# Reviewing a minibinder against a SAM methyltransferase

The binder covered a surface made mostly of loops, rich in proline and glycine, on an S-adenosyl-L-methionine methyltransferase from Pseudomonadota. All structures and binding effects here were computed, not measured.

Target sequence: MSRLDSFIRRVSAQRDCLNAAAELIRDVPGPVLEFGLGNGRTYDHLRMLFPERLIYVFERQVAAHPDCVPPDECLLLGDLRETLDTAGEVIGAPAALAHIDIGSGDPAANAELAAFLAPRLRRLMAPGGVVVSDQDLGVPEWEALRPPPSVRPGRYFMARV

Starting binder, a 63-residue helical design: MPLPLSEAREINREVNRLYRAGRVSRSEFAEFYRAYERFVLKEQPPRERTALQRLARRLLARR

This is the structural model for those sequences.
């Protein structure tokens, strides 16, 4: 498998899971949370899916094209271990959707960050909201959802809050 | 007198606090928050392009 094939598979999984999540939250009010901006691809897709929802982005360092960067008021810039402390006041509502895209090449660091994020994200989410994640967050109270058939098992995780 | 974004955010925080305390119903909060979202998106649109930038993009695409 080429690096190009691997990339296409990854971004297709992201798109398909987010599209499925959009249907699942039709009747759930609240903003969308994007953990990880990268070059802004999934943020741009979220804007297309949710033109009437606020989308709050958590990112350590902005590297995306200016057209794919949220307004300052919707950007929680900094270390996640710091920005999550004030996130509830910034967001101002329970969230309907969270997209977690925090994986690095270091599985141990990924697991530590996921363990830090999970209980804090639990407190931010609206009942009936959906979490789409590149990490297994391991929240036993959430209902595990099956990703779309096009998504390889264990590649992406979906849960209902 | 125009409503500044900072005041709108403070109103949102207060209404959210009442909602979390059970003093505002889910449907009342949903109605409020949809209006809040429309207000913020109008004041801070995700993409902003000038007429000049739109025209330049069209013309430069011909290169």
């Amino acid at each position: 498998m080429s690096r190009l094939d691997s990339f296409i598979r990854r971004v297709s999984a992201q798109r398909d899971c987010l599209n499925a999540a959009a249907e699942l939250i039709r009747d759930v009010p609240g903003p969308v949370l994007e953990f990880g901006l990268g070059n802004g691809r999934t943020y741009d897709h979220l804007r297309m899916l949710f033109p009437e929802r606020l989308i709050y982005v958590f990112e350590r360092q902005v590297a995306a094209h200016p057209d794919c960067v949220p307004p300052d008021e919707c950007l929680l810039l900094g270390d996640l271990r710091e920005t999550l402390d004030t996130a509830g006041e910034v967001i101002g509502a329970p969230a309907a959707l969270a997209h977690i895209d925090i994986g690095s090449g270091d599985p141990a660091a990924n697991a530590e960050l996921a363990a830090f994020l999970a209980p804090r994200l639990r407190r931010l989410m609206a009942p009936g909201g959906v979490v789409v994640s590149d990490q297994d967050l391991g929240v036993p109270e959430w209902e595990a959802l099956r990703p779309p058939p096009s998504v390889r098992p264990g590649r992406y995780f979906m849960a209902r809050v | 007198m125009p409503l500044p974004l900072s005041e709108a955010r403070e109103i949102n925080r207060e209404v959210n606090r009442l909602y979390r305390a059970g003093r505002v119903s889910r449907s009342e909060f949903a109605e409020f928050y949809r209006a809040y979202e429309r207000f913020v998106l109008k004041e801070q649109p995700p993409r902003e392009r000038t007429a000049l930038q739109r025209l330049a993009r069209r013309l430069l695409a011909r290169r």

Initially, the binder's first helix lay against target E73, G92 and P94. Its second crossed target P29 to P31, E52 to L54, I91 and A93. Target residues are labelled as such throughout; all others are the binder's.

## 1. E37I

E37, in the second helix, rested against target R53 and L54 and hydrogen-bonded to the latter's backbone. Against the starting design, E37I was predicted to leave a far poorer binder and was dropped. No reliable pose emerged. Isoleucine's side chain cannot hydrogen-bond, so glutamate's polar tip probably mattered.

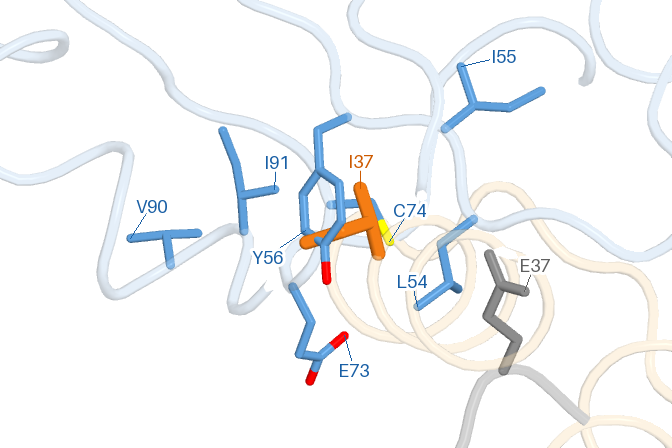
E37I overlaid on the earlier pose near target L54 and Y56, with the old side chain gray, the new one orange and target residues blue. In every panel, a dashed line is a polar contact in that particular model; the text counts only contacts that most of the models share.

## 2. F29M, Y36F and Q44K

F29 touched target A93, Y36 touched target L54, and Q44, in a loop, met target P71 and E73. The variant's affinity was estimated to be far below the working design's, and it was discarded. The model could not place it confidently, leaving the three changes inseparable.

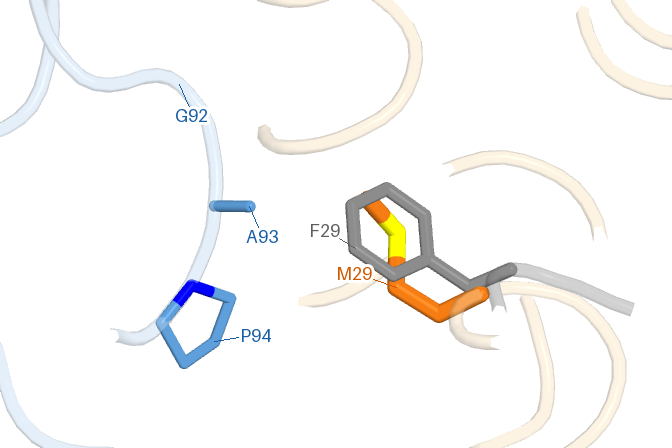
F29M beside target G92, A93 and P94.

## 3. F29V and Q44R

These changes replaced the ring against target A93 and the glutamine against target P71 and E73. One would expect this variant to bind more weakly than the working design, which stayed. Its pose was uncertain. Valine may have covered too little surface, though R44 could equally have been responsible.

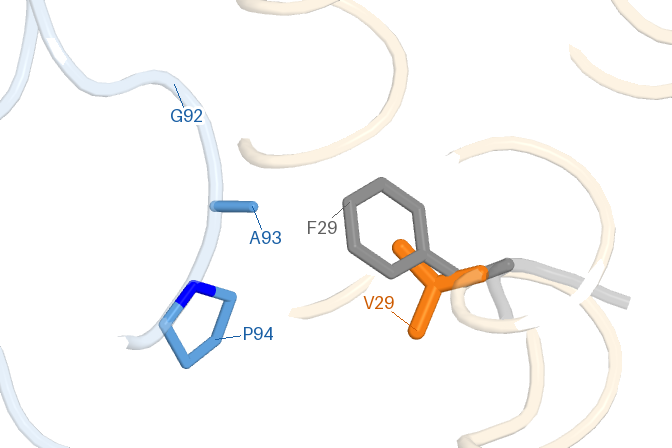
F29V beside target G92, A93 and P94.

## 4. R26P and T50V

R26 grazed target P127, while T50, in the third helix, had no lasting target contact. Predicted affinity rose, and both changes entered the working design. Neither new residue held the target, but R17 gained a salt bridge to target E89. Any benefit was presumably indirect, perhaps through helix positioning.

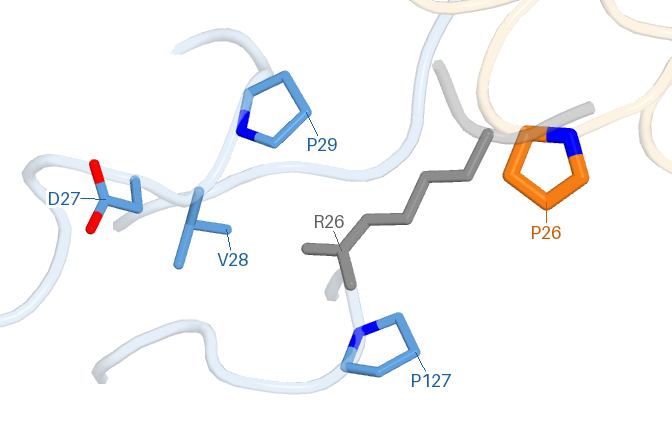
R26P near target D27, P29 and P127.

## 5. R13V, Y33F and V40S

R13 leaned on target E89, Y33 on target G30, P31 and A93, and V40 on target L54. The variant showed greatly reduced binding in the prediction and was set aside. No dependable pose remained. Losing a charge, a hydroxyl or a nonpolar contact could each have contributed.

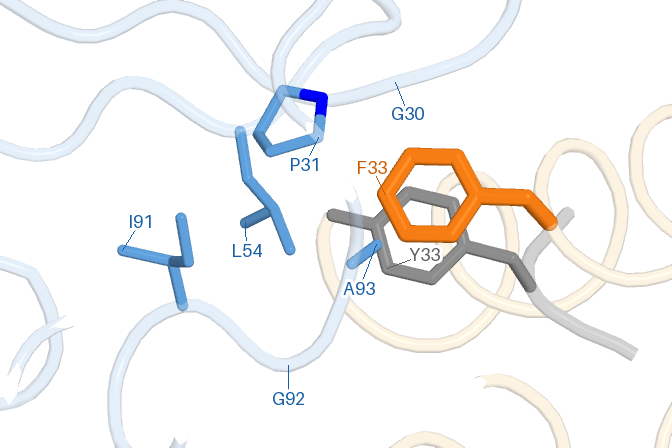
Y33F among target G30, P31, I91 and A93.

## 6. Y19R

Y19, in the first helix, lay against target P94. Placed in the working design, Y19R shifted predicted binding favorably and was kept. Arginine retained that contact, while R9 and R20 gained salt bridges to target E73 and E89, respectively. L5's contact and R9's backbone hydrogen bond with target E73 disappeared. The helix may have resettled toward these acidic partners.

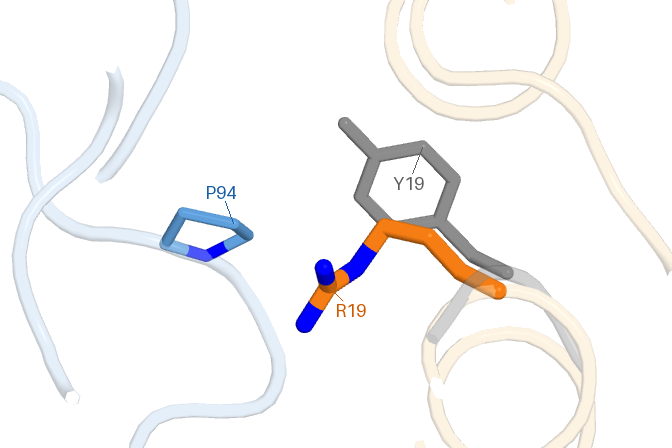
Y19R beside target P94.

## 7. R20L, V40I and L41W

R20 formed a salt bridge with target E89, V40 brushed target L54, and L41 lay along target E52 to L54. Against the working design, these changes were predicted to leave a much poorer binder and were rejected.

L20 touched target E89, I40 met target L54, and W41 contacted target E52 and L54, hydrogen-bonding to the former's backbone. Both R20's and R17's bridges to target E89 were gone. The added nonpolar bulk may not have repaid that loss.

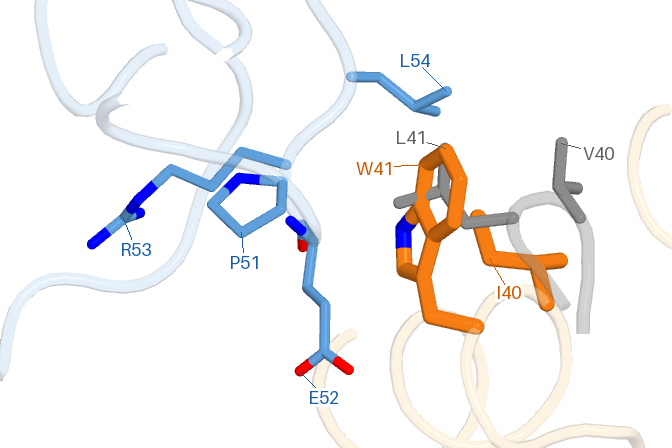
L41W and V40I along target P51 to L54.

## 8. R19Y and Y33K

R19 touched target P94, and Y33 sat against target G30, P31 and A93. The variant's affinity was estimated to be far below the working design's, so neither change stayed. No trustworthy pose resulted. Since Y19 had worked earlier, suspicion fell on replacing Y33's flat ring with a flexible, charged chain.

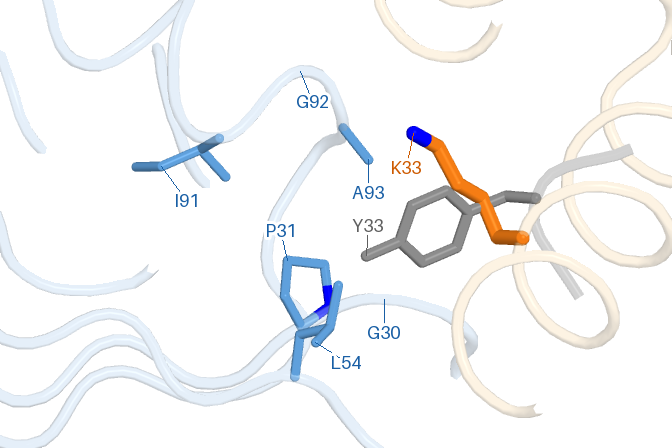
Y33K among target G30, P31, I91 and A93.

## 9. R9Q, F29Q and Y33D

R9 formed a salt bridge with target E73, F29 covered target A93 and P94, and Y33 covered target G30, P31 and A93. One would expect this variant to bind far more weakly than the working design, and it was abandoned. It had no convincing pose. Polar replacements plausibly suited the nonpolar patch badly, although R9Q confounded that reading.

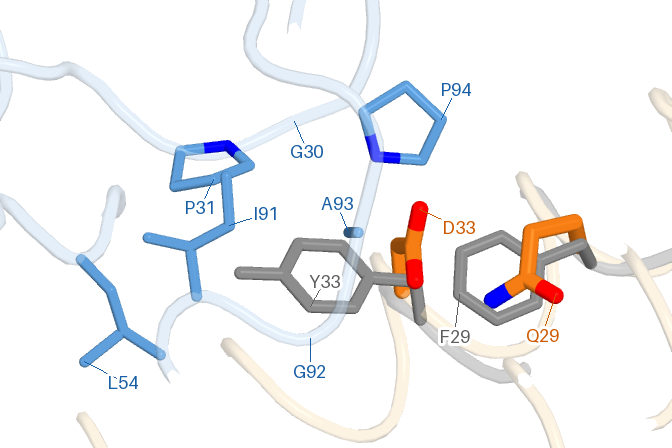
Y33D and F29Q overlaid on the earlier pose near target P31, A93 and P94.

## 10. N16S and E37F

N16 touched target G92, and E37 touched target L54. Predicted affinity fell sharply, and the working design stood. The variant could not be placed reliably. Another nonpolar residue at 37 echoed step 1, but shortening N16 may also have hurt.

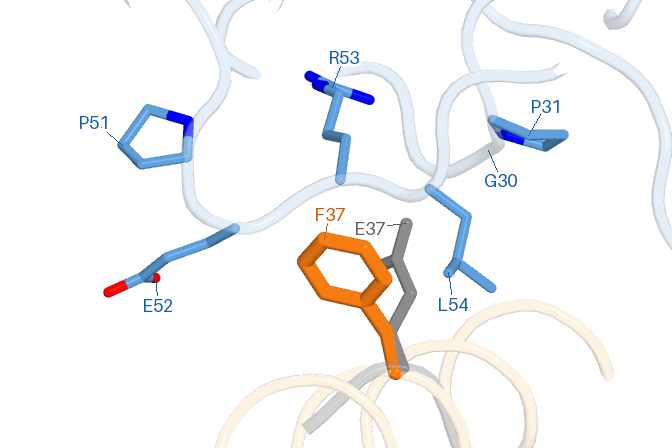
E37F overlaid on the earlier pose near target P31, R53 and L54.

## 11. R9A

R9, in the first helix, lay against target E73 and paired with its charge. The variant showed much reduced predicted binding and was dropped. No credible pose was found. This single change suggested that position 9 needed more reach or polarity than a methyl group offered.

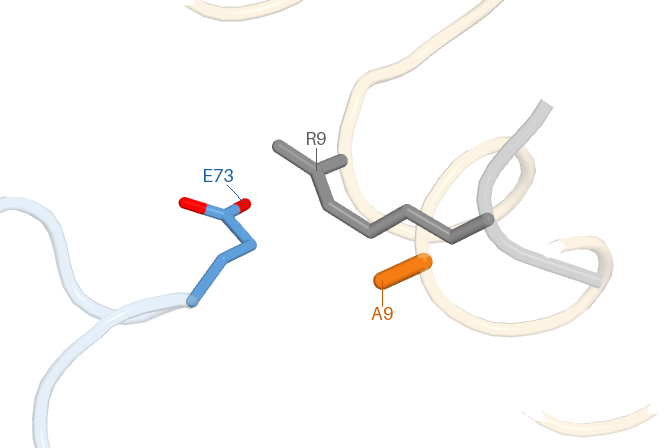
R9A beside target E73.

## 12. A30G

A30, in the second helix, pressed on target P29. Placed in the working design, A30G shifted computed binding favorably and was adopted. Glycine only skimmed that proline, but R34 now reached it and E37 regained target R53, while R20 lost its bridge to target E89. Removing the methyl may have let the helix settle better, despite glycine's usual cost to helix stability.

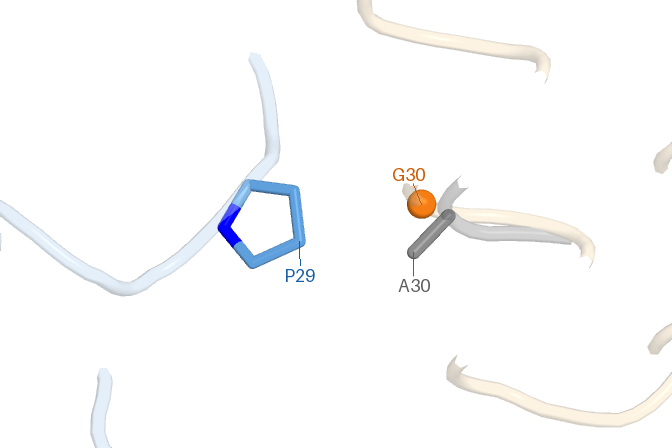
A30G beside target P29.

## 13. R13G, F29L and Y36F

R13 grazed target E89, F29 covered target A93 and P94, and Y36 touched target L54. Against the working design, the trio was predicted to leave a far poorer binder and was discarded. Its placement was uncertain. Losing F29's ring or Y36's hydroxyl may have mattered, as may loosening the first helix with glycine.

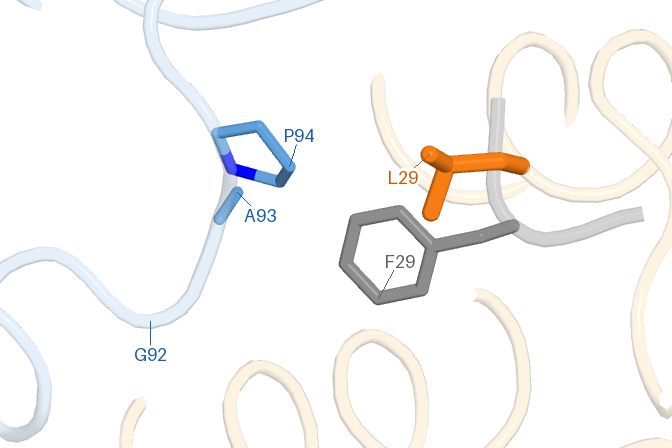
F29L beside target G92, A93 and P94.

## 14. N12V and R19Y

N12 touched target G92 and hydrogen-bonded to its backbone, while R19 touched target P94. The variant's affinity was estimated to exceed the working design's, and both changes were carried forward.

V12 still met target G92, and Y19 just brushed target P94. L5 regained target E73, and R9 and R13 hydrogen-bonded to the backbones of target E73 and E89, respectively. Given step 6, valine was the likelier contributor, though it was never tested alone.

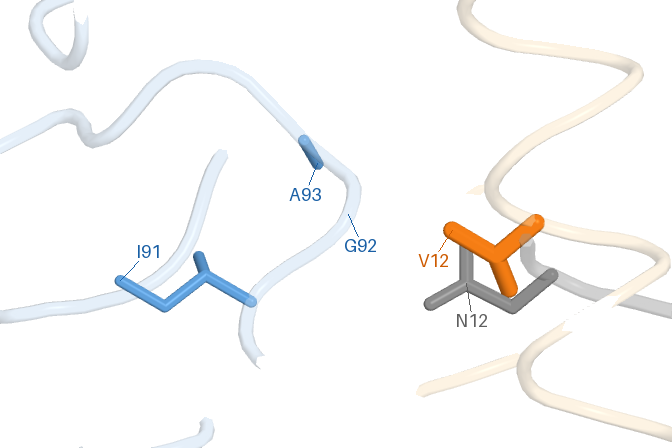
N12V beside target I91, G92 and A93.

## 15. R9L and E37W

R9 hydrogen-bonded to the backbone of target E73. E37 did likewise with target L54 and also touched target R53. One would expect this variant to bind much more weakly than the working design, which was retained. No firm pose emerged. Both changes removed polar groups, consistent with steps 1 and 11.

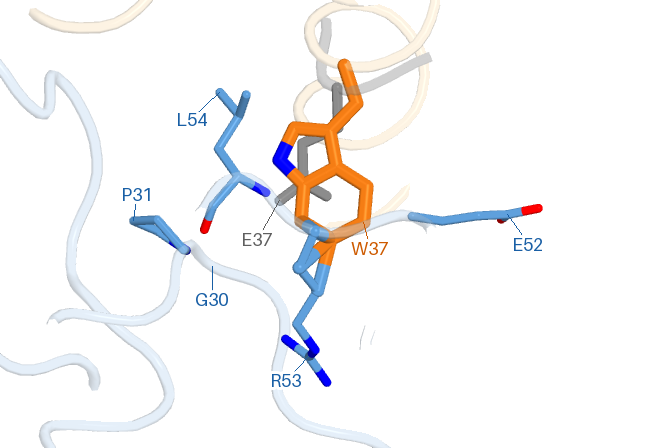
E37W near target P31, R53 and L54.

## 16. R9H, P26R and Q53L

R9 touched target E73 and bonded to its backbone, whereas P26 and third-helix Q53 made no persistent target contact. Predicted affinity rose, and all three changes joined the working design.

H9 hydrogen-bonded to the backbones of target E89 and V90 and rested on target I91. R26 bonded to the backbones of target D27 and P127 and lay along target V28 and P29. L53 stayed clear. Y19 settled onto target P94, while L5 and V12 lost their contacts. Either new set of hydrogen bonds could have helped.

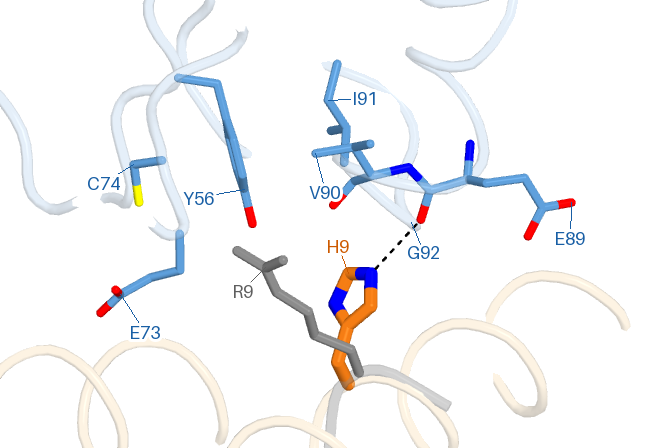
R9H near target E73, E89, V90 and I91.

## 17. R26A

R26 bonded to the backbones of target D27 and P127 and touched target V28 and P29. The variant showed essentially unchanged predicted binding, and the working design kept arginine. Alanine made no lasting contact, so those interactions appeared dispensable. That pointed toward H9 in step 16, without excluding L53.

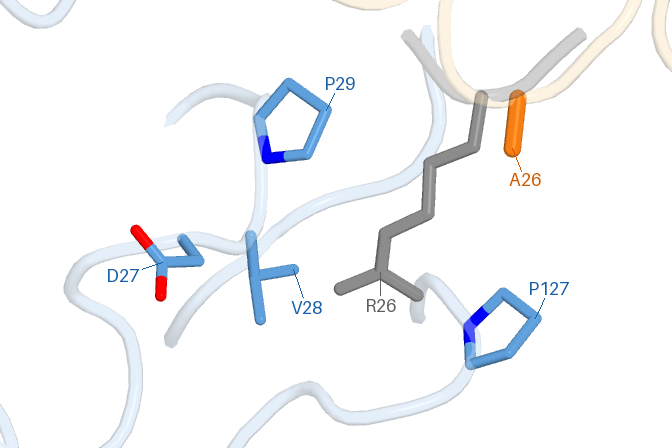
R26A near target D27, P29 and P127.

## The final design and what the target favors

The step 16 design was the best overall: MPLPLSEAHEIVREVNRLYRAGRVSRSEFGEFYRAYERFVLKEQPPRERVALLRLARRLLARR

It carried R9H, N12V, A30G, T50V and Q53L. It had a confidently modelled interface and was predicted to bind far better than the starting design.

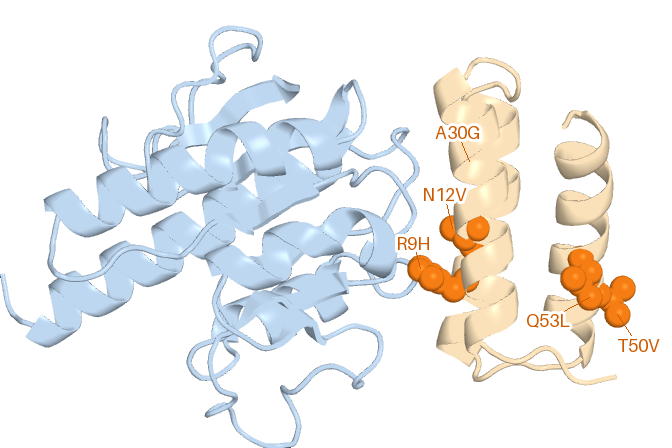
The final complex, with the target pale blue, the binder pale orange and side chains differing from the start as orange spheres.

The predictions favored polar side chains able to reach exposed target backbone: E37 at target L54, and histidine or arginine at position 9, toward target E89 and V90 or target E73, respectively. R13 paired with target E89, and N16 bonded to target G92.

They also favored aromatic F29 and Y33 over the target's proline-rich loops, with Y36, V40 and L41 around target L54, although these positions were only changed in combinations. Glycine was preferred to alanine at 30, position 19 accepted tyrosine or arginine, and position 26 contributed little despite its contacts.

The clearest things to avoid were nonpolar residues at 9 and 37. More tentatively, the predictions argued against replacing the rings at 29 and 33, or trading salt bridges to target E89 for hydrophobic bulk.